Reading a Nanobody Interface: Small Hollows, Greasy Patches and Paired Charges

The chemical problem at this site is variety in a small space. The target presents a largely helical surface where small alanines (A66, A69, A73) leave shallow room between bulkier greasy residues such as I68, F70 and L100. Around them sit charged residues, notably R72, D62 and D94, and polar ones such as N38, S39 and N96. A binder has to fill the greasy parts with side chains of the right size while still giving the charges and polar groups suitable partners.

The target is the beta-barrel assembly-enhancing protease from Methylobacterium oxalidis, of which the sequence shown may be one domain: MTLTRLKKPDAALSEFRRAAELEPDGARYAYVLAVALNSSGQGDQAMAVLKEGLARHPGDRDILSALIAFNRAVGDNGSALAYAERLAAIMPDDRNLATLIQQLREAMPK

The binder is a nanobody, a single antibody domain that reaches its target mainly through three loops, CDR1, CDR2 and CDR3. We number it sequentially along the chain, not by an antibody scheme. The starting sequence is: QVKLQESGGGLVQPGESLTLSCAVSVRLGSFDILGWYRQAPGKQREMVASITSGGGTYYLDSVKGRFTVSRDNTKNTVKLQMNSLKPEDTAIYYCNALRVISGRIYDYWGQGTQVTVSS

Here is the predicted structure of the unmutated complex.
Amino acid sequence: MTLTRLKKPDAALSEFRRAAELEPDGARYAYVLAVALNSSGQGDQAMAVLKEGLARHPGDRDILSALIAFNRAVGDNGSALAYAERLAAIMPDDRNLATLIQQLREAMPK
Amino acid sequence: QVKLQESGGGLVQPGESLTLSCAVSVRLGSFDILGWYRQAPGKQREMVASITSGGGTYYLDSVKGRFTVSRDNTKNTVKLQMNSLKPEDTAIYYCNALRVISGRIYDYWGQGTQVTVSS
Repeated sequence: MTLTRLKKPDAALSEFRRAAELEPDGARYAYVLAVALNSSGQGDQAMAVLKEGLARHPGDRDILSALIAFNRAVGDNGSALAYAERLAAIMPDDRNLATLIQQLREAMPK
Repeated sequence: QVKLQESGGGLVQPGESLTLSCAVSVRLGSFDILGWYRQAPGKQREMVASITSGGGTYYLDSVKGRFTVSRDNTKNTVKLQMNSLKPEDTAIYYCNALRVISGRIYDYWGQGTQVTVSS
């Protein structure tokens, strides 16, 4: 584990995007690319990458978790809740997730 | 053990400004999203502003152009500059930090600071 200090975000994003394109079934590559896009201020692209990755990997916990977080960050509690309920079906004993779902439901209009 | 502590709230007149600050006990880079929420009496808590690790910002429509969220990674602080304050902005303001680690979501909240804009 040696490649940790990338200081050129545009070059790092290009390499992550290429890796995601070459191995489109790789849920890890989609997640890593989305994190990198978000870290560079490209949140809309990060969201698109996550949605495409989820279509290929409908039960991937990392992708679902990132979609929950990013949708809540933009104030879209409805989408965040929908993804959180999907993740809860996979991880029914996660108490942090259960608490988050309750908070999202309470933030929703009736 | 992550701790968030808000400061800078108070009583102001309409049209005045306040700066809220949130001291975070760990590096801000540990979080994917940092932000501010508010809850007025009898209302649900709502997102006011958020900032991502890459500097992207998002705002509640009613505060766009008046509020600015920022982060100072050196001081481990998140700030909310609130300009042109209105009575409708009266609420308890909460600092929030969120991170995703290995498919788990960790959500941290401050205790809140009161902002009151007189009517």

Everything here, structures and binding outcomes alike, comes from computation; nothing has been measured in the laboratory.

In the starting model, I33 in CDR1 rests against the target's A69 and A73. In CDR2, S50 hydrogen-bonds through its side chain to the backbone of A73, and Y58 covers V74. CDR3 does much of the rest: I105 sits among S65, I68 and L100, R104 forms a salt bridge with D94, and D107 forms one with R72. We now change residues and compare each variant with the current lead, the best design so far.

The first variant is G54H/I105T/D107Y, with one mutation in CDR2 and two in CDR3. This binder is predicted to bind the target more loosely than the starting design, which remains the current lead. Before the change, G54 only grazes the loop around N38 to G41, I105 fills a greasy patch, and D107 pairs with R72. The model gives no reliable placement for the variant, so its new contacts cannot be read. A likely reason is that tyrosine cannot replace the negative charge facing R72, though the three mutations are not separated.

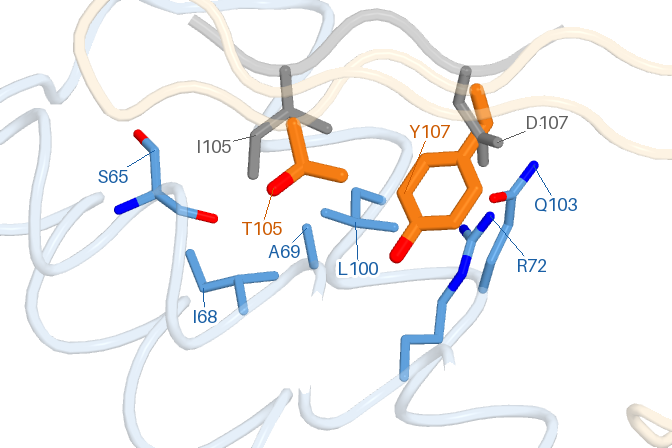
I105T and D107Y laid onto the earlier design's pose, near the target's S65, I68, L100 and R72, with old side chains in gray, new ones in orange and target residues in blue. Throughout, dashed lines are the polar contacts of just the one model drawn; the description keeps to bonds found in a majority of the models.

Next we take Y106R alone, in CDR3. If we introduce this mutation, what we will see is much looser binding, according to the prediction, and the lead stays as it is. Y106 begins at the edge of the interface, just reaching the target's N96. The arginine variant has no trustworthy pose, so the contacts cannot explain the size of the loss. We can only note that a flat aromatic ring has been exchanged for a flexible, charged chain.

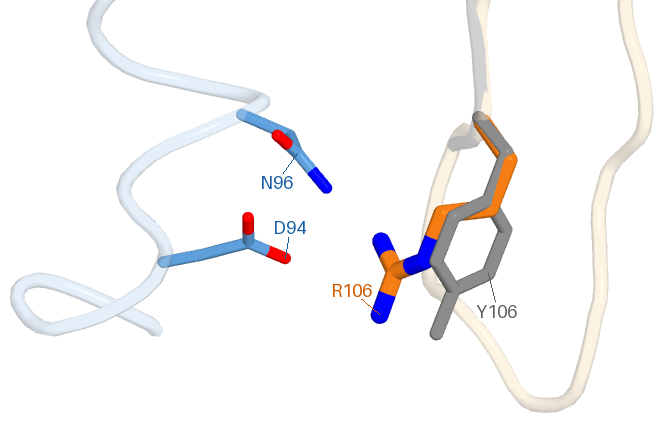
Y106R beside the target's D94 and N96.

The third variant, S50G/S53L/D107N, changes two CDR2 residues and one in CDR3. Upon these mutations, the complex with the target is predicted to form less readily, so the starting design is kept. S50 holds the backbone of A73 through its side chain, S53 lies lightly against N38 and S39, and D107 pairs with R72. The new pose is again unreliable. Glycine has no side chain with which to make the S50 hydrogen bond, and asparagine has no charge for R72; either loss may contribute, but the trial cannot apportion blame.

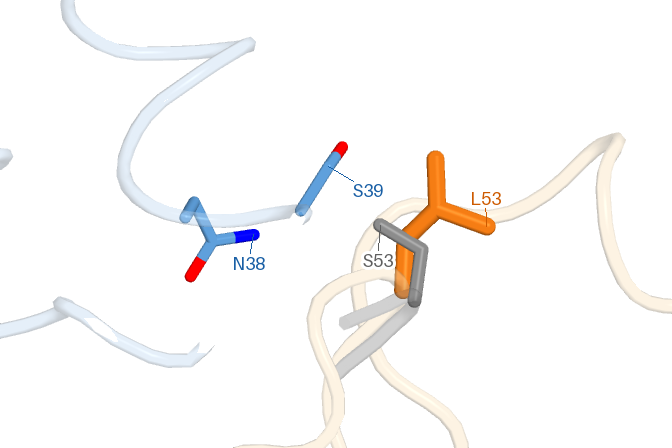
S53L laid onto the earlier design's pose, near the target's N38 and S39.

S30G is a single mutation in CDR1, at a residue with no steady contact with the target. This binder is predicted to bind just like the current lead, and the lead is not replaced. The glycine makes no steady contact either. Elsewhere, I105 no longer touches L100, a shift without an obvious link to position 30. The even result probably reflects how little the serine side chain was doing here.

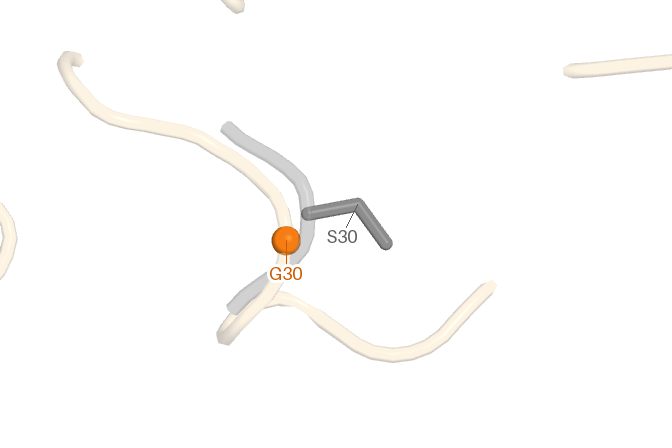
S30G in CDR1, with no target residue close enough to be drawn.

Now S30G returns in company, as S30G/I33V/I105V. If we introduce all three, what we will see is tighter binding, again as a prediction, and this variant becomes the current lead. V33 still rests on A69 and A73, and V105 still touches S65, I68 and L100. Around them, M47 gains contact with G75, Y106 with N96, and D107 with L100, while Q44 loses its hold on E106. Valine is slightly smaller than isoleucine and may fit these places more easily. Since S30G alone changed little, the valines are the likelier source of the gain, but we cannot say which one matters or whether they need each other.

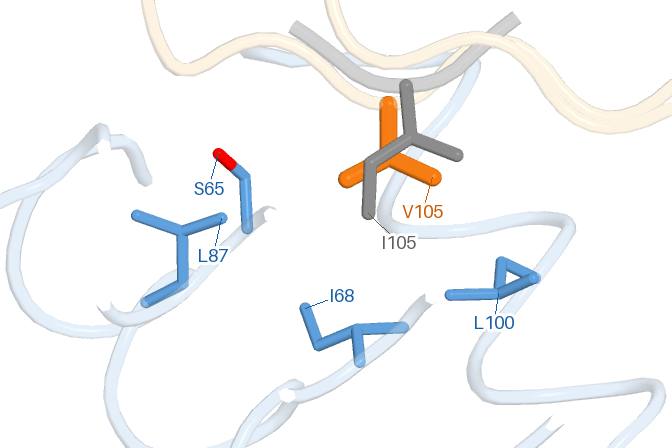
I105V among the target's S65, I68, L87 and L100.

We try Y106R again, this time on the new lead, where Y106 makes firmer contact with the target's N96. Upon this mutation, the complex is predicted to form less readily, and the lead stands. This time the pose can be read: R106 keeps the contact with N96 and adds a salt bridge with D94. An extra charge pair therefore does not guarantee a better design. One plausible reason is that D94 already has a partner in R104, so the second arginine adds little to offset the lost aromatic ring.

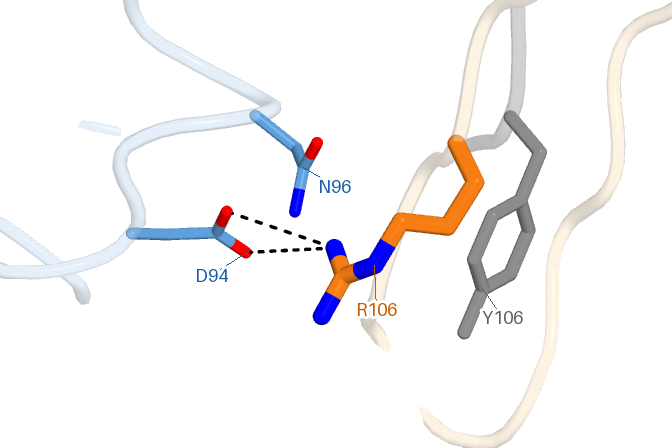
Y106R on the updated design, beside the target's D94 and N96.

The variant D32A/G54F/Y58S touches CDR1 once and CDR2 twice. This binder is predicted to bind the target far more loosely than the current lead, which is retained. D32 has no steady contact, and A32 only skims A69. F54 gains a contact with S39, where G54 merely grazed the loop. Y58, which covers A73 and V74, becomes a serine that hardly reaches them. L98 also loses its contact with R72. The lost bulk at position 58 is a reasonable suspect, but the three mutations arrive together.

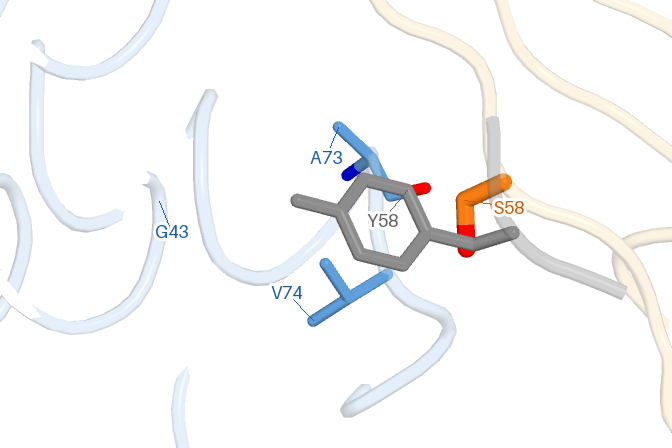
Y58S near the target's G43, A73 and V74.

S102R, in CDR3, puts a positive charge near the target's D62. If we introduce it, what we will see is steady binding, by the model's estimate, and the current lead carries on. On paper the charges suit each other, yet R102 only brushes D62, just as S102 did, and no salt bridge appears. Y106 meanwhile loses its contact with N96. A long, flexible side chain at the rim may simply gain too little to matter.

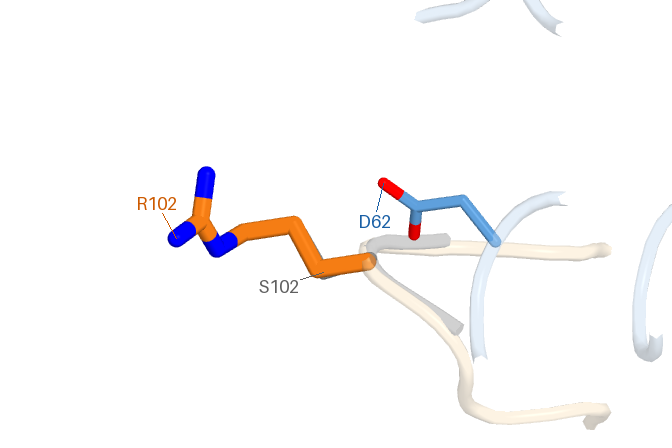
S102R near the target's D62.

With S50G/Y58K/V105I we change two CDR2 residues and one in CDR3. Upon these mutations, the complex is predicted to form far less readily, so we keep the lead. Before the change, S50 bonds to the backbone of A73, Y58 lies over A73 and V74, and V105 fills the patch made by S65, I68 and L100. No dependable pose is available afterwards. Removing the serine side chain and replacing an aromatic ring with a charged lysine both look unfavorable on chemical grounds, but their shares remain unknown.

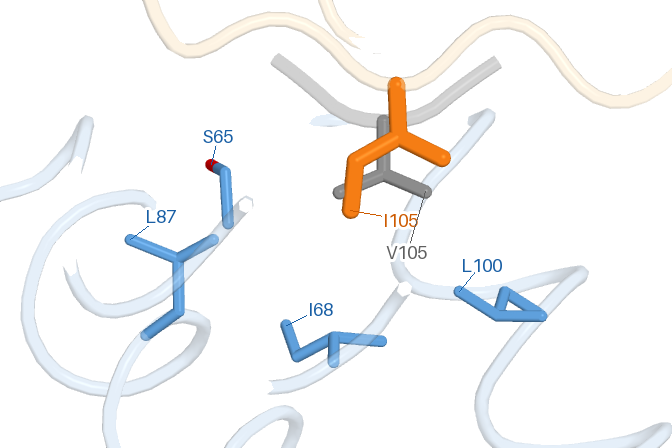
V105I among the target's S65, I68, L87 and L100.

T52Q is a single mutation in CDR2, where T52 only grazes N38 and A73. This binder is predicted to bind just like the current lead, which stays in place. The contacts do change: Q52 hydrogen-bonds to N38 and rests on A73, and M47 also reaches A73, while Y58 lets go of it. The new polar contact may be offset by that loss and by the cost of ordering a flexible side chain.

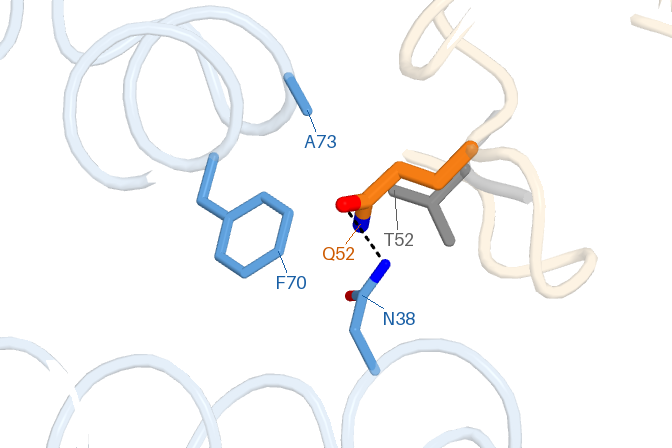
T52Q near the target's N38, F70 and A73.

The variant V33A/S53R/L98Y alters all three loops. If we introduce these mutations, what we will see is much looser binding, in the model's view, and the lead is unchanged. V33 had rested on A69 and A73, S53 had skimmed N38 and S39, and L98 had covered A69 and R72. The new pose cannot be trusted. Alanine fills less space than valine, and tyrosine is bulkier than leucine, so a poorer fit is plausible, without telling us which change hurts most.

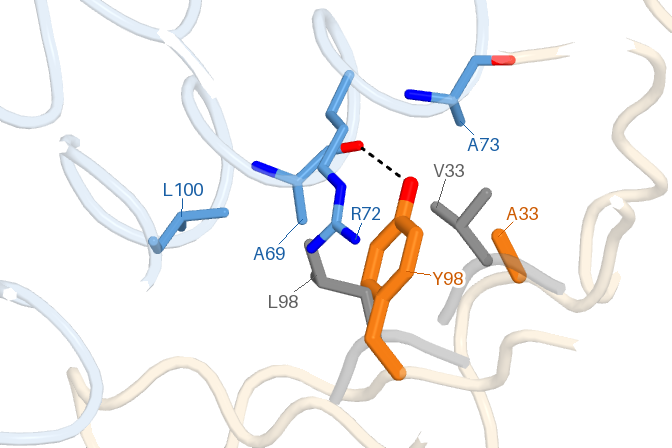
L98Y and V33A near the target's A69, R72, A73 and L100.

S53D/V105L/D107V changes one CDR2 residue and two in CDR3. Upon these mutations, the complex is predicted to form far less readily, and the current lead survives. D107 had paired with R72 and touched L100, V105 had sat against S65, I68 and L100, and S53 had lain near N38 and S39. The variant's placement is too uncertain to read. Valine at 107 leaves R72 without that charge partner, a likely but unisolated part of the loss.

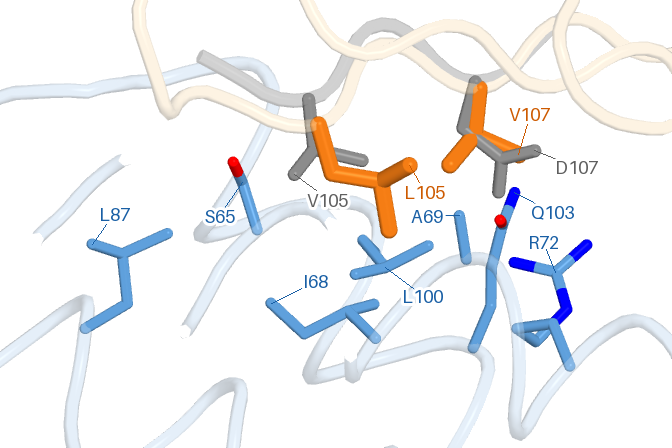
V105L and D107V laid onto the earlier design's pose, near the target's S65, I68, R72 and L100.

We return to position 52 with T52L. This binder is predicted to bind the target more tightly than the current lead, and it takes over that role. Where T52 only grazed its neighbors, L52 rests firmly on N38, F70 and A73. This is a single mutation, so the gain belongs to it. Leucine is larger and greasier than threonine, which probably suits the exposed ring of F70 and the small A73.

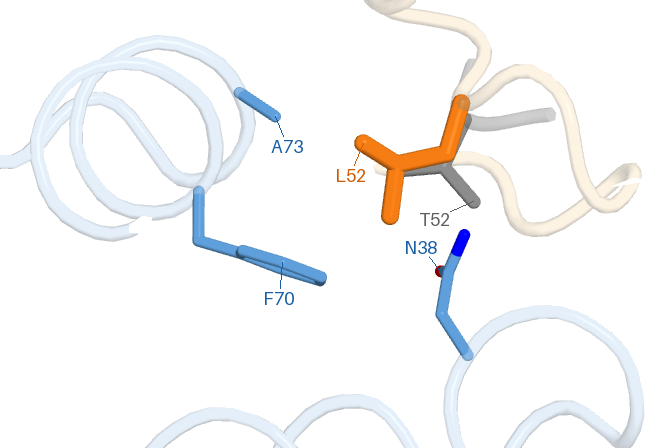
T52L near the target's N38, F70 and A73.

Y58H keeps a ring in CDR2 but makes it smaller and more polar. If we introduce it, what we will see is looser binding, as predicted, and the lead with L52 remains. Both Y58 and H58 touch A73 and V74, so the list of contacts does not explain the result. The likeliest account is that histidine covers these greasy residues less well.

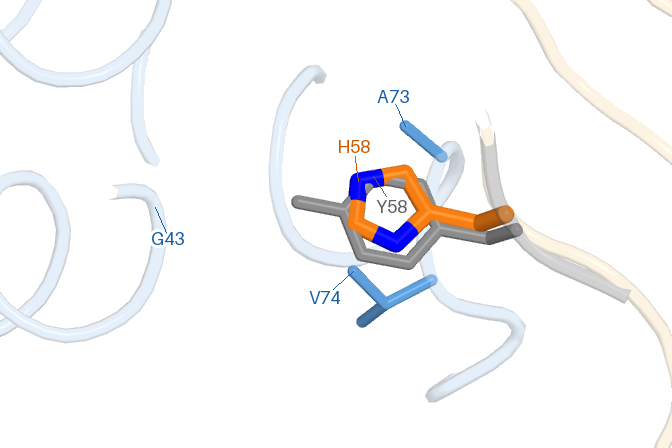
Y58H near the target's G43, A73 and V74.

S50L/Y106W/D107E combines a CDR2 mutation with two in CDR3. Upon these changes, the complex is predicted to form far less readily, and we keep the lead. The binder now settles in a different pose: L50 rests on F16, W106 has no steady contact, and E107 hydrogen-bonds to S39 in place of the salt bridge between D107 and R72. Leucine cannot make the S50 hydrogen bond, which may help to dislodge the original arrangement, but the trial does not isolate it.

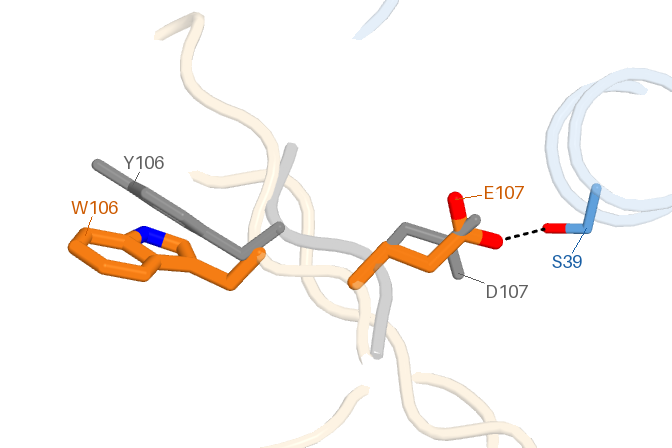
D107E and Y106W, with the old binder laid onto the new pose, near the target's S39.

V105I restores the original isoleucine on the current lead. This binder is predicted to bind just like that lead, which is not replaced. I105 touches S65 and I68, whereas V105 touches S65 and L100. G103 gains a backbone hydrogen bond to S65, but V33 loses A69, and both L52 and Y58 lose A73. Valine and isoleucine are close in size and greasiness, so near equivalence is unsurprising.

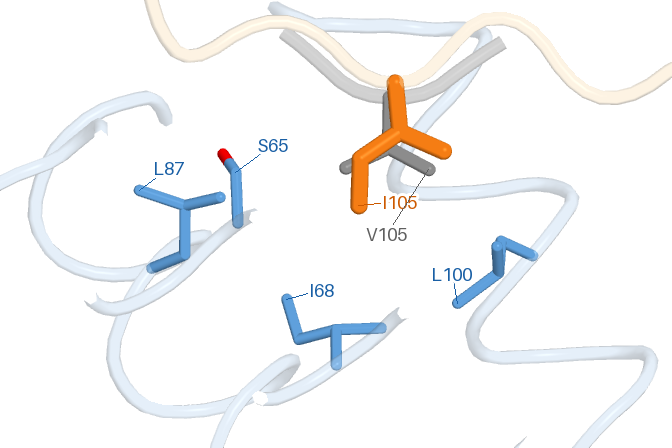
V105I among the target's S65, I68, L87 and L100.

Y58T replaces the CDR2 tyrosine with a much smaller side chain. If we introduce it, what we will see is looser binding, on the computed estimate, and the lead is kept. T58 still touches V74 but no longer A73, and M47 loses G75. The simplest reading is that threonine covers too little of this surface.

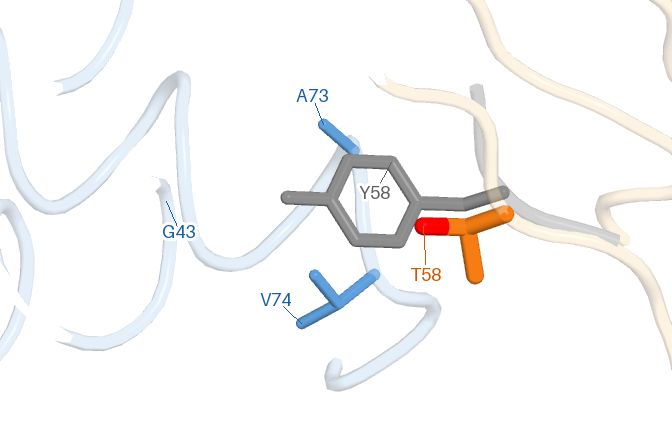
Y58T near the target's G43, A73 and V74.

F31T exchanges a CDR1 phenylalanine, which has no steady contact, for a small side chain that can also hydrogen-bond. Upon this mutation, the complex is predicted to form more readily, and the variant becomes the current lead. T31 hydrogen-bonds to the target's Y31 and rests on A66 and F70. Nearby, G30 gains a backbone hydrogen bond to N38. G103 gains one to S65, and Q44 hydrogen-bonds to the backbone of E106. Some contacts go: Q44 with A107, M47 with G75, L52 with A73. Threonine's small size and mixed character probably suit this spot better than a large, purely greasy ring.

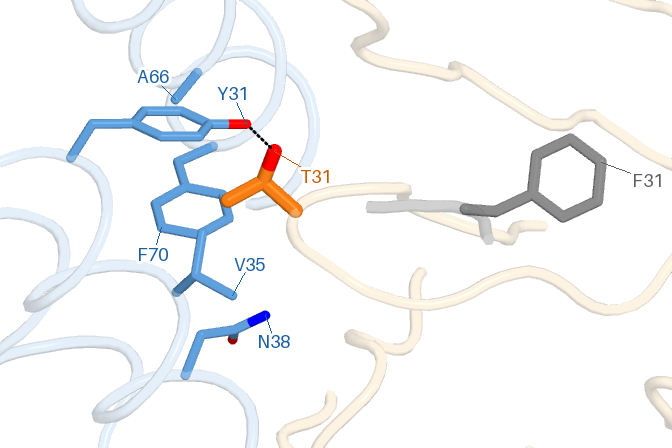
F31T, with the old binder laid onto the new pose, near the target's Y31, N38, A66 and F70.

That last variant is the best design overall, predicted to bind far better than the starting one, with a confidently modelled interface. It carries S30G, F31T, I33V, T52L and I105V: QVKLQESGGGLVQPGESLTLSCAVSVRLGGTDVLGWYRQAPGKQREMVASILSGGGTYYLDSVKGRFTVSRDNTKNTVKLQMNSLKPEDTAIYYCNALRVISGRVYDYWGQGTQVTVSS

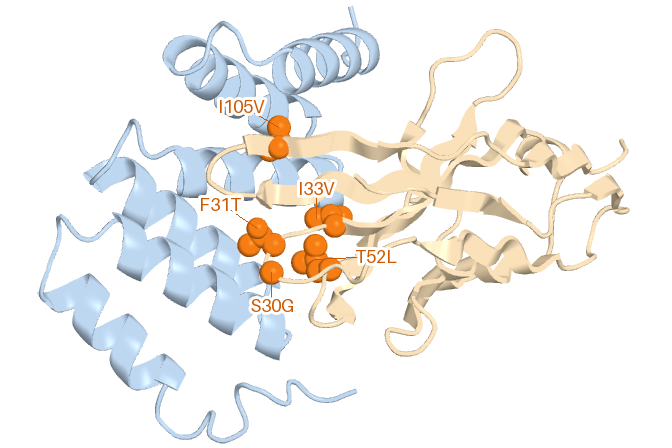
The whole final complex, with the target in pale blue, the binder in pale orange, and the side chains that differ from the start shown as orange spheres.

What, then, does this target want from a binder? The predictions favor modest greasy side chains over its alanines and hydrophobic residues. Position 52 gives the clearest lesson: leucine, which rests on F70, is favored over threonine, while glutamine brings no gain despite its hydrogen bond. Position 58 wants the broad ring of tyrosine over V74, since histidine and threonine each weaken predicted binding on their own. At 105, valine and isoleucine serve about equally well, while threonine and leucine appear only in losing combinations. Valine at 33 belongs to a winning set, but its own share is unproven.

Polar groups need equal care. Threonine at 31 is favored for its contacts with Y31, A66 and F70. Serine at 50 is worth keeping for its bond to the backbone of A73, and aspartate at 107 for its charge opposite R72; every replacement tried at either position loses, though always alongside other mutations. Tyrosine at 106 is better supported, because arginine alone does worse in two backgrounds, even when it forms a salt bridge with D94. The predictions therefore advise against trimming Y58, against giving up the partner of R72, and against adding charge at the rim in the hope that a new pairing will pay for itself.